# Reshaping a nanobody interface with a BrnT family toxin

How do you cover a patch that offers hydrophobic side chains, charged groups and backbone hydrogen-bonding sites all close together? That is the problem posed by this site on a BrnT family toxin from Jiella, where strand, helix and loop residues meet. A binder has to bury the greasy parts without leaving polar groups stranded.

The target sequence, which may be one domain of the protein: MTFDWDEGKRRWLIDDRKIDFEDMKALFDGRPRLSYSYPRDGEDRTVSLGEINGRLFAVVWMWRGTTLWMITARRAWKREERHYLDMVERH

The starting nanobody (VHH): DVQLVESGGGLVQPGGSLRLSCAASGRAFSELNVGWFRQAPGKEREFVVAISSDGMILDAVSLEGRFTISRDNAKNTVYLQINSLRPEDTAVYYCASLSGTGLFGLLRRNADLYWGQGTLVTVSS

Computed backbone of the complex, before any changes:
């Protein structure tokens, strides 16, 4: 799987949110993640929620050919966290 | 009290595509979470992908975007689109369903799931 992004956006996320797209690759290493998609500008965009180092992140991405193109990343909001936990049955 | 019937399997060449269908009856489909599993010869059954009643997708295995799940509530059917088929995708594909719990419930060892009979996908050289 090939990943790519806009390098300027990556630098902004590092500086402003302390989030690096390189670190977000871990979300796609086969670990559990929940996703939903929406159309935007004739292309499908996907939001994936998953844990990295005990914290829940949201990555917005889309396919560009066979490349997973990361658009942005952030920490999950409280309501996203609750939704994620509801879908992850804990017993 | 729910019945699942898979269809769409067959013999394909490497690089080909198939769309598998999982048609449900007997219970309100709009409440079902549905997952796809596969069992290759000589291997244990493995989870592929699932979709919740409200459209969230659970993907426990990275398959390089080759597997796409969708649902059509008007037809009470869940689809699995498989592209760029490889010989290692050869397996019997099963759909399974669960009502009223989170998607990860499909992965529990003691879950009481409704299973289809399976559809064979063969990717031959």
């Amino acid at each position: 799987m090939t990943f790519d992004w806009d390098e300027g956006k990556r630098r902004w996320l590092i500086d402003d949110r302390k989030i690096d797209f390189e670190d977000m690759k871990a979300l796609f290493d086969g670990r559990p993640r929940l996703s939903y998609s929406y159309p935007r500008d004739g292309e499908d965009r996907t939001v994936s929620l998953g844990e990295i180092n005990g914290r829940l992140f949201a990555v917005v991405w889309m396919w560009r050919g066979t490349t997973l193109w990361m658009i942005t990343a952030r920490r999950a909001w409280k309501r996203e966290e609750r939704h994620y936990l509801d879908m992850v049955e804990r017993h | 009290d729910v019945q699942l019937v898979e269809s769409g399997g067959g013999l394909v060449q490497p690089g080909g595509s198939l769309r598998l269908s999982c048609a449900a009856s007997g219970r309100a489909f709009s409440e079902l979470n549905v997952g796809w599993f596969r069992q290759a010869p000589g291997k244990e059954r493995e989870f592929v992908v699932a979709i919740s009643s409200d459209g969230m997708i659970l993907d426990a295995v990275s398959l390089e975007g080759r597997f796409t799940i969708s649902r059509d509530n008007a037809k009470n059917t869940v689809y699995l689109q498989i592209n760029s088929l490889r010989p290692e995708d050869t397996a019997v594909y099963y759909c399974a369903s669960l009502s009223g719990t989170g998607l990860f419930g499909l992965l529990r060892r003691n879950a009481d799931l409704y299973w289809g009979q399976g559809t064979l996908v063969t990717v031959s050289s």

Numbering runs sequentially along each chain, with no antibody scheme applied. All structures and binding effects here are predicted by computer, and none has been measured at the bench.

In the starting model, the binder's CDR2 lies along a target strand. Binder M56 rests against target L34, S35, Y36 and H83, binder I57 forms a backbone hydrogen bond with target S35, binder L58 meets target L34, and binder D59 makes a salt bridge with target R33. In CDR3, binder L103 and F104 gather around target M87, while binder R108 reaches target H91. Each round mutates the running best, which is initially this design.

## Round 1: D to P at position 59

Proline at this CDR2 position ranks lower than the running best. The aspartate pairs with target R33, whereas the variant cannot be placed reliably on the target. Proline removes the charge and the backbone NH and also restricts the chain's shape, so the salt bridge need not be the cause. D59 stays.

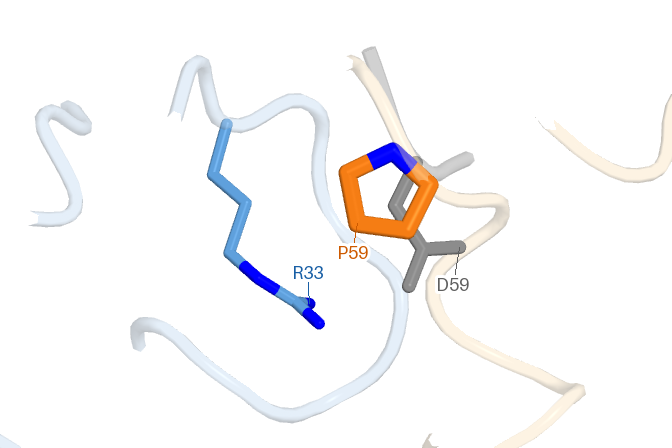
D to P at position 59 near target R33, overlaid on the earlier pose, with the old side chain gray, the new one orange and target residues blue. Only one of the repeated predictions is pictured each time, with dashes for its possible hydrogen bonds; the text counts only contacts that most of the models share.

## Round 2: T to S at position 101

Predicted affinity is essentially unchanged with serine. Both residues only graze target E89 from CDR3, so the methyl group that distinguishes threonine probably has little to do here. The running best keeps T101.

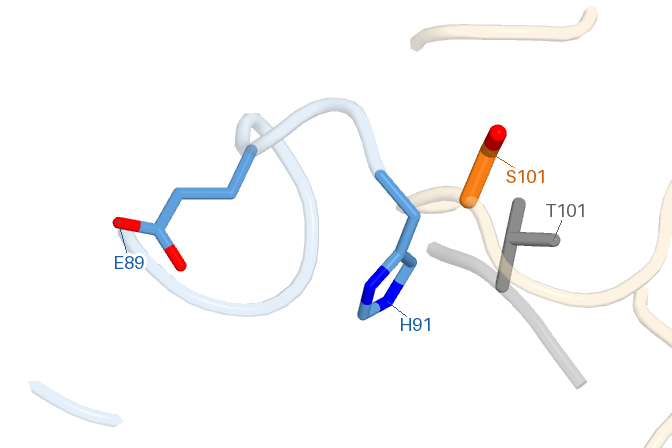
T to S at position 101, with target E89 and H91.

## Round 3: L to N at position 58

The asparagine variant underperforms in silico. Binder L58 makes a hydrophobic contact with L34 on the target strand, and the mutant yields no trustworthy binding geometry. An amide is similar in size but costly to pull out of water, which plausibly makes it a poor partner for a leucine. L58 is retained.

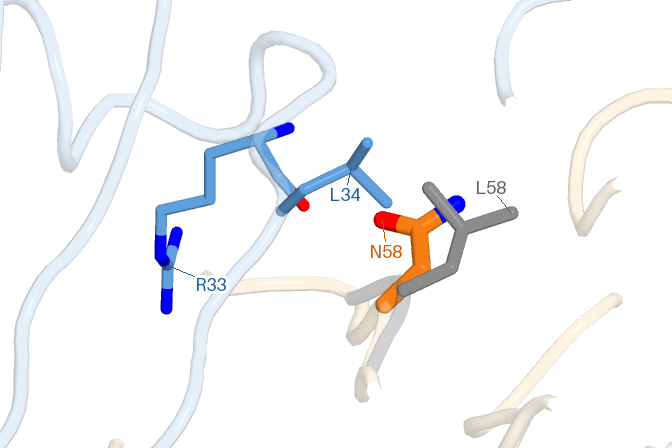
L to N at position 58, overlaid on the earlier pose beside target R33 and L34.

## Round 4: S to F at position 52, G to S at position 55, D to N at position 59

Together, these CDR2 mutations rank about level with the running best and are not carried forward. The binder adopts a different pose. Position 52 loses its faint contact with target M87, and position 55 brushes target Y38 and P39 instead of S35. Position 59 exchanges the salt bridge to target R33 for a backbone hydrogen bond with target S35. Gains and losses may cancel, but the individual effects cannot be separated.

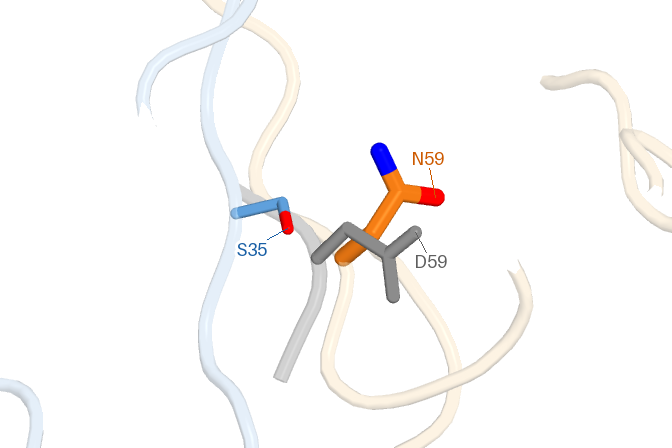
D to N at position 59 near target S35, with the old binder overlaid on the new pose.

## Round 5: M to V at position 56, I to Y at position 57, F to Q at position 104

Predicted binding is weaker for this combination, which is dropped. In the running best, M56 spans the target's strand and helix, I57 pairs with the backbone of target S35, and F104 lies against target P32, L34, M87 and V88. The variant has no dependable pose. Shortening one hydrophobic side chain and making another polar could both hurt, though no single mutation can be blamed.

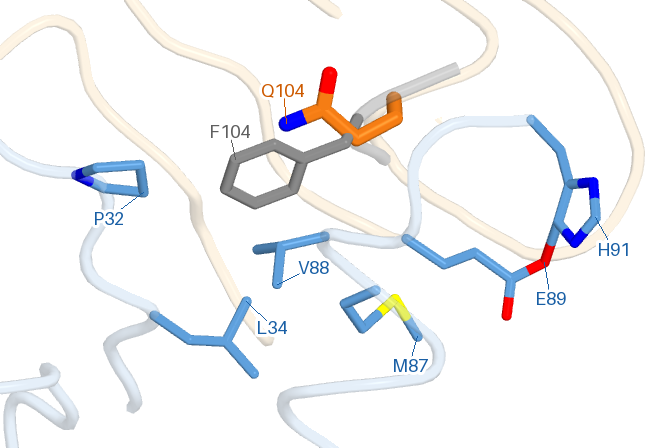
F to Q at position 104, with target P32, L34, M87 and V88.

## Round 6: L to T at position 103

Threonine makes no appreciable difference to the ranking. Binder L103 packs against target M87 and bonds to its backbone, while T103 merely skims target D86. As the pose shifts, binder F104 and R108 also lose contacts. CDR2 may compensate, since its L58 gains target M87 and its D59 gains a backbone hydrogen bond with target R33. The running best is unchanged.

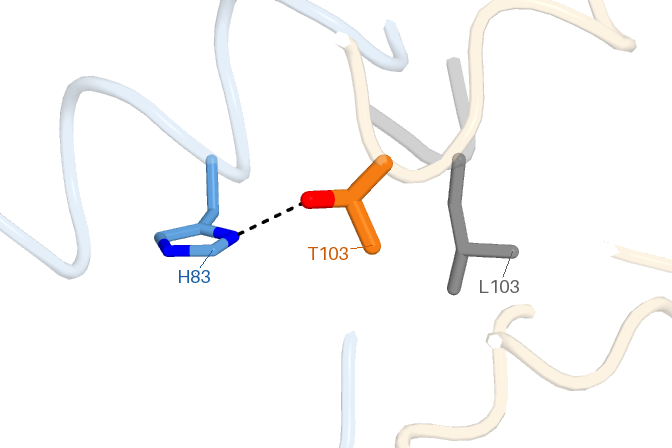
L to T at position 103 near target H83, with the old binder overlaid on the new pose.

## Round 7: F to S at position 104

With serine, predicted affinity decreases. The binder's phenylalanine covers target P32, L34, M87 and V88 and makes a backbone hydrogen bond with that methionine. No convincing complex emerges for the mutant. A small hydroxyl side chain probably leaves too much of this hydrophobic patch uncovered, and F104 stays.

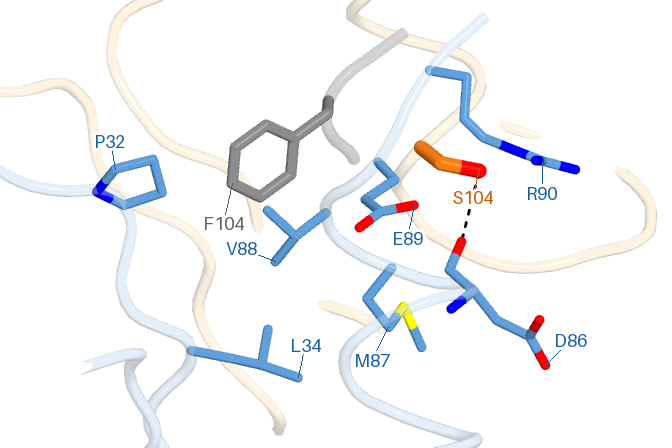
F to S at position 104, with target P32, L34 and D86 through R90.

## Round 8: R to F at position 108

Phenylalanine is inferior by the score and is discarded. Binder R108, in CDR3, both leans on target H91 and hydrogen-bonds to it. A phenyl ring could in principle stack with histidine, but it has no hydrogen-bond donor. The variant's placement is too uncertain to show what the ring does.

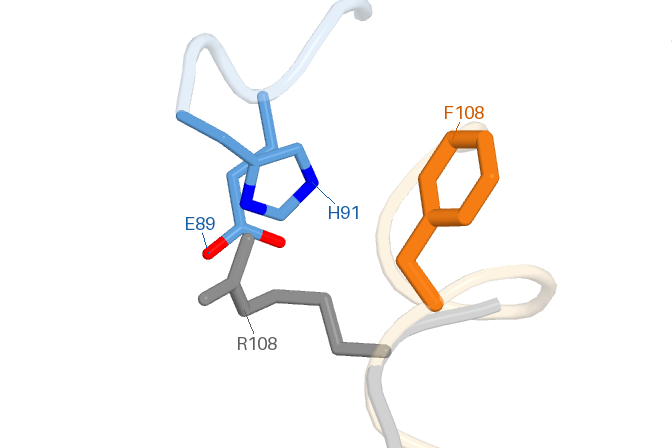
R to F at position 108, with target E89 and H91.

## Round 9: R to L at position 108

Leucine also ranks lower than the running best, again without a reliable pose. Since aromatic and aliphatic replacements both lose ground, arginine's polar bond to target H91, or its charge, seems useful in this design. The binder keeps R108.

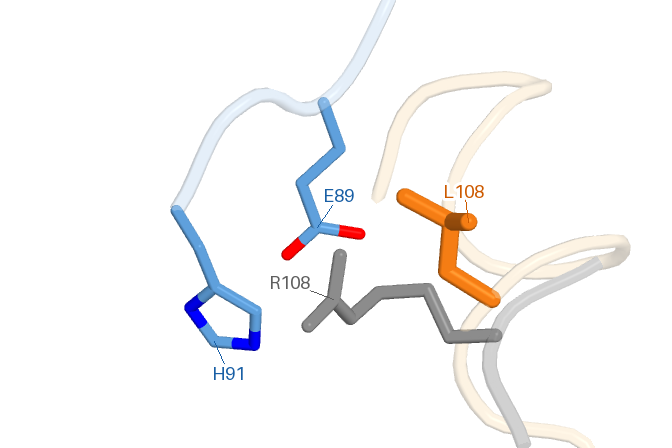
R to L at position 108, overlaid on the earlier pose beside target E89 and H91.

## Round 10: T to Y at position 101

Tyrosine outperforms threonine in silico, and this variant becomes the running best. Where T101 hardly reaches target E89, Y101 rests against target R90, a sensible partner for an aromatic face. New backbone hydrogen bonds join binder D59, G100 and G102 to target R33, H91 and E89, respectively. These gains apparently outweigh the lost packing of binder F104 with target P32 and binder R108 with target H91.

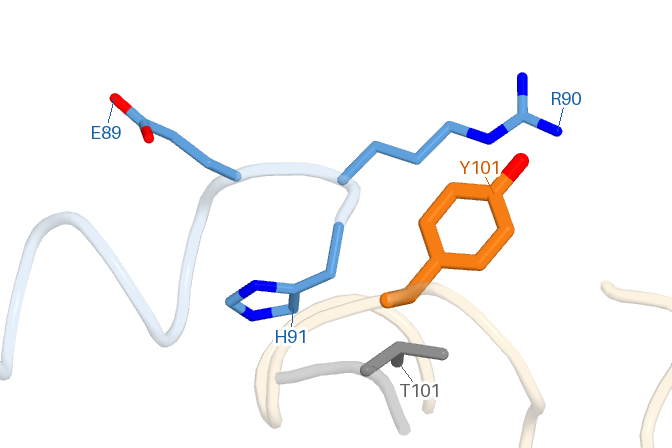
T to Y at position 101, with target E89, R90 and H91.

## Round 11: I to T at position 57, F to Y at position 104, L to A at position 113

Predicted affinity increases greatly, and all three mutations enter the running best. Binder T57 keeps the backbone bond to target S35, and position 113 has no stable target contact before or after. Position 104 moves from target L34, Y84, M87 and V88 to P32 and V88, switching its backbone bond from M87 to V88.

The pose shifts, bringing binder N33 onto target M87 and binder L58 onto target M87 and V88. Meanwhile, the contacts just gained by binder G100, Y101 and G102 disappear. Better seating on the target helix is a plausible explanation, but the credit belongs to the set.

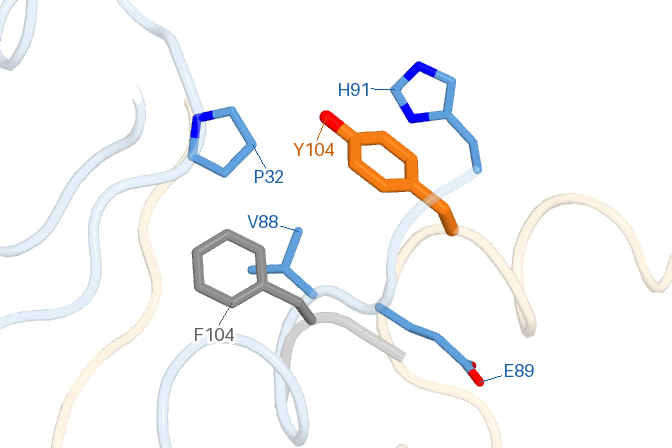
F to Y at position 104 near target P32, V88, E89 and H91, with the old binder overlaid on the new pose.

## Round 12: Y to H at position 104

Histidine ranks far lower than the running best. Binder Y104 sits against target P32 and V88 and bonds to the latter's backbone, while the mutant has no well-defined pose. Taken with the serine result, this suggests a need for a large, mostly hydrophobic ring, which the smaller, more polar imidazole does not meet. Y104 remains.

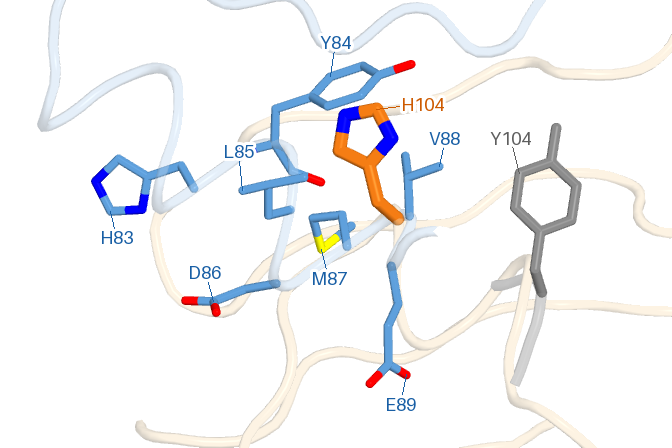
Y to H at position 104, overlaid on the earlier pose beside target H83 through E89.

## Round 13: Y to W at position 101

Predicted binding is weaker with tryptophan, so Y101 is kept. By now the tyrosine only brushes target E89, and W101 restores packing against target R90. Binder V61, G100 and L103 gain contacts too. However, the pose shifts, separating binder N33 from target M87 and binder L58 from target M87 and V88. Those helix contacts appear to be worth more than their replacements.

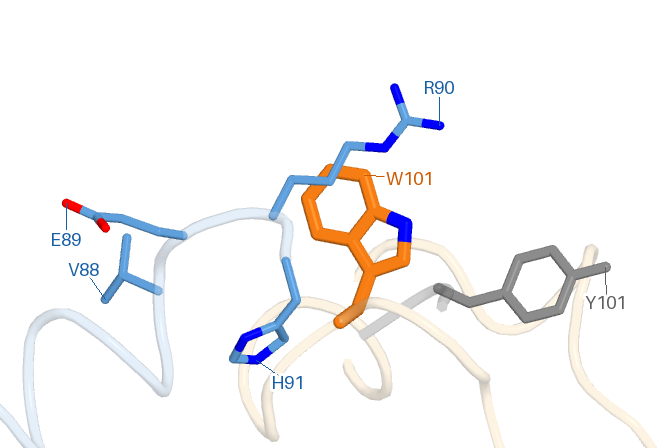
Y to W at position 101 near target V88 through H91, with the old binder overlaid on the new pose.

## Round 14: T to S at position 57

Serine underperforms in silico and is not adopted. The backbone bond to target S35 survives, but the binder moves. Its L103 and Y104 gain contacts, while its N33 and L58 lose the same helix contacts as in round 13. Threonine's branched side chain favors an extended backbone and may help hold CDR2 in position.

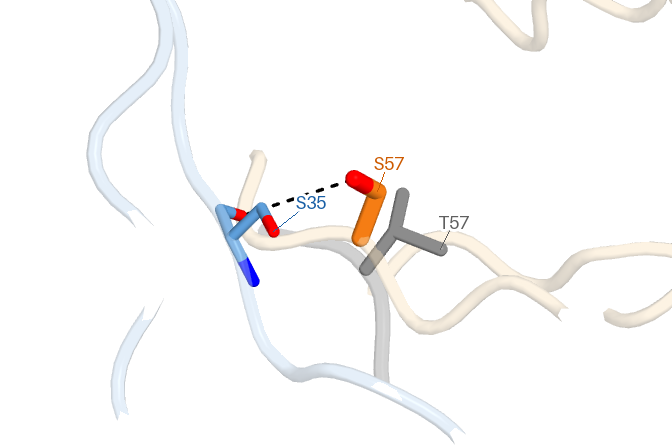
T to S at position 57, with target S35.

## Round 15: G to T at position 102

Predicted affinity decreases sharply with threonine. Binder G102 lightly touches target D86 through E89, whereas T102 packs against target V88 and E89 and hydrogen-bonds to the glutamate. Binder A60 gains target P32, but binder L58 loses it, and binder Y104 loses its backbone bond to target V88. Glycine may provide room or flexibility that its neighbors need, and it stays.

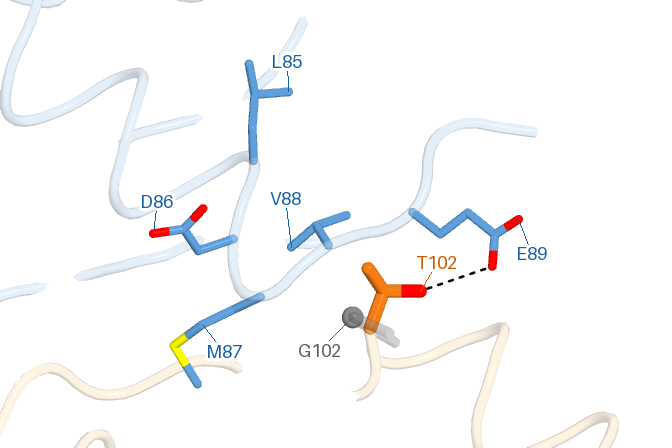
G to T at position 102, with target L85 through E89.

## Round 16: L to W at position 58

The tryptophan variant is far inferior by the score. Binder L58 now nestles among target P32, R33, L34, M87 and V88, linking strand and helix. No credible pose is found with the indole, which is probably too bulky for that space. Leucine is retained.

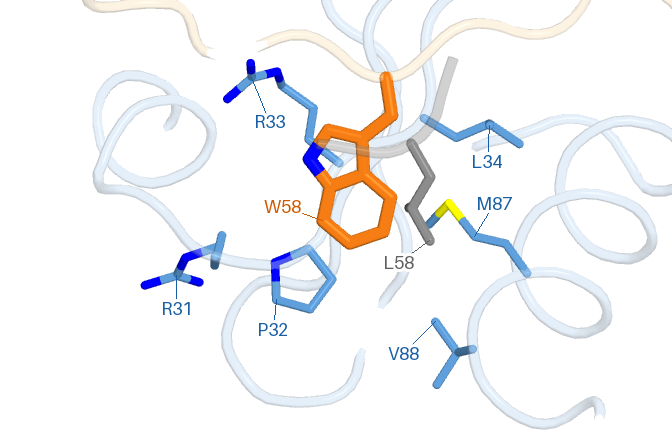
L to W at position 58, with target R31 through L34, M87 and V88.

## Round 17: N to W at position 33

Tryptophan at this CDR1 position ranks much lower, and the binder keeps N33. Both side chains lie against target M87, but in the mutant, binder S52 loses its contact with that methionine. Crowding is possible, though the contacts alone do not explain so large a drop.

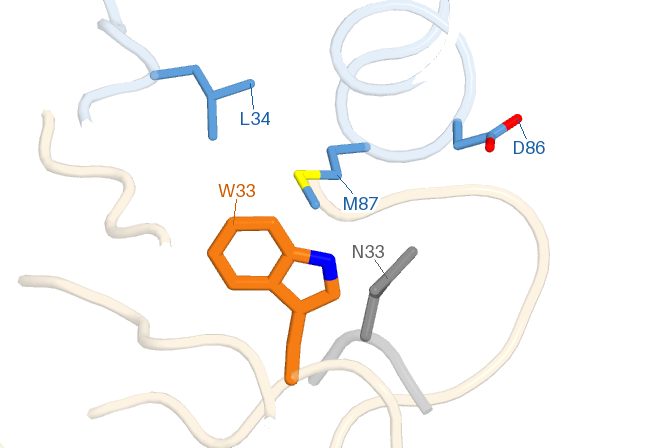
N to W at position 33, with target L34, D86 and M87.

## Round 18: M to V at position 56, L to V at position 58, L to I at position 103

Predicted binding is much weaker, and none of these mutations is kept. Binder M56 ordinarily covers target L34, Y36 and H83, binder L58 bridges strand and helix, and binder L103 meets target V88. The variant cannot be positioned with confidence. All three replacements are hydrophobic but branch next to the backbone, so reach and shape may be the problem. Their separate contributions are unknown.

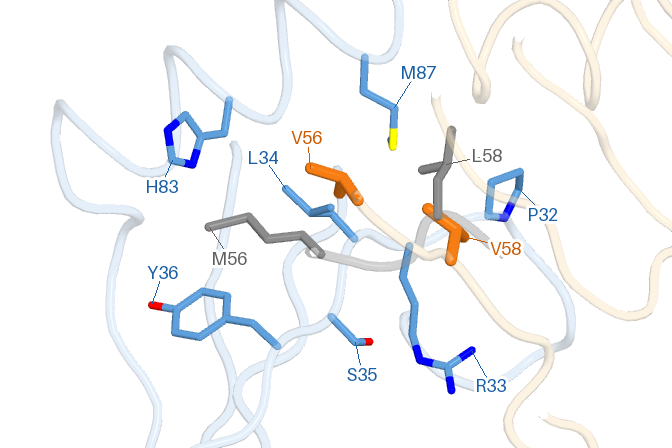
L to V at position 58 and M to V at position 56, with target P32 through Y36, H83 and M87.

## Round 19: L to M at position 103

Methionine ranks higher and joins the running best. Binder M103 preserves leucine's packing against target V88 and its backbone bond to target M87, then adds packing against target P32 and a backbone bond to target V88. Its longer, unbranched chain probably fits across this surface more easily. The gain comes despite the loss of the salt bridge between binder D59 and target R33.

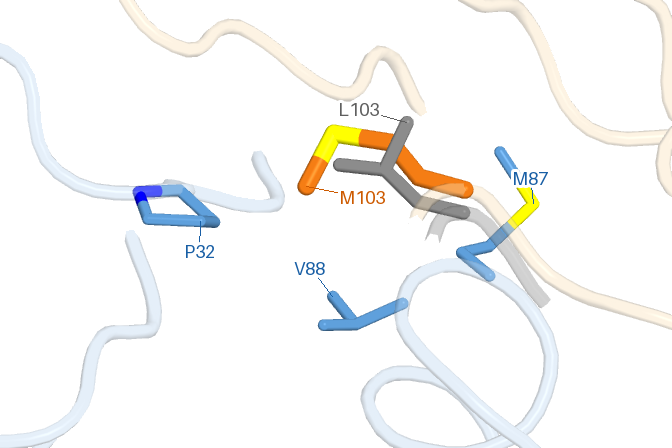
L to M at position 103, with target P32, M87 and V88.

## The final design and what the target wants

The best design overall comes from round 19. It ranks far higher than the start and has a confidently predicted interface. It carries I to T at position 57, T to Y at position 101, L to M at position 103, F to Y at position 104 and L to A at position 113.

Its sequence: DVQLVESGGGLVQPGGSLRLSCAASGRAFSELNVGWFRQAPGKEREFVVAISSDGMTLDAVSLEGRFTISRDNAKNTVYLQINSLRPEDTAVYYCASLSGYGMYGLLRRNADAYWGQGTLVTVSS

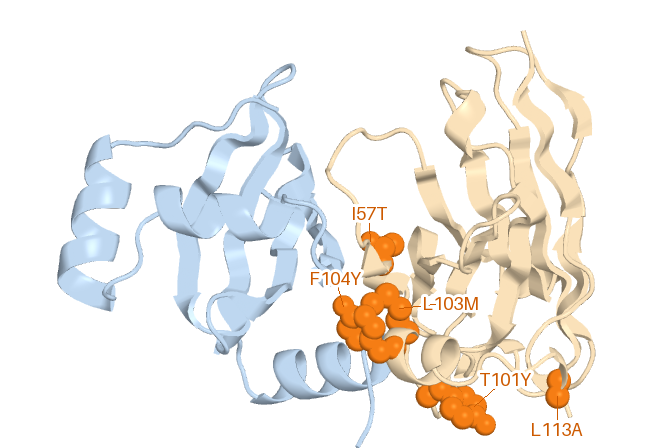
The final complex, with the target pale blue, the binder pale orange and side chains that differ from the start as orange spheres.

The predictions favor a binder that combines backbone hydrogen bonds with closely fitted hydrophobic packing. Along the strand, binder T57 bonds to target S35, and binder D59 and V61 bond to target R33. The binder's long M56 covers target L34, Y36 and H83, while its medium-sized, hydrophobic L58 bridges strand and helix. Binder N33, S52 and L98 surround target M87, and framework L63 rests on target M1, F28, R33 and W61.

In CDR3, the models prefer flexible methionine at 103 and a large aromatic ring at 104, both against target P32 and V88, with tyrosine at 101 and glycine at 102 leading into them. They disfavor smaller polar residues at 104, asparagine or tryptophan at 58, proline at 59, serine at 57, tryptophan at 33 or 101 and, at least in the starting design, hydrophobic replacements for R108. Above all, they favor preserving the fit around target M87 and V88 over adding contacts that disturb it.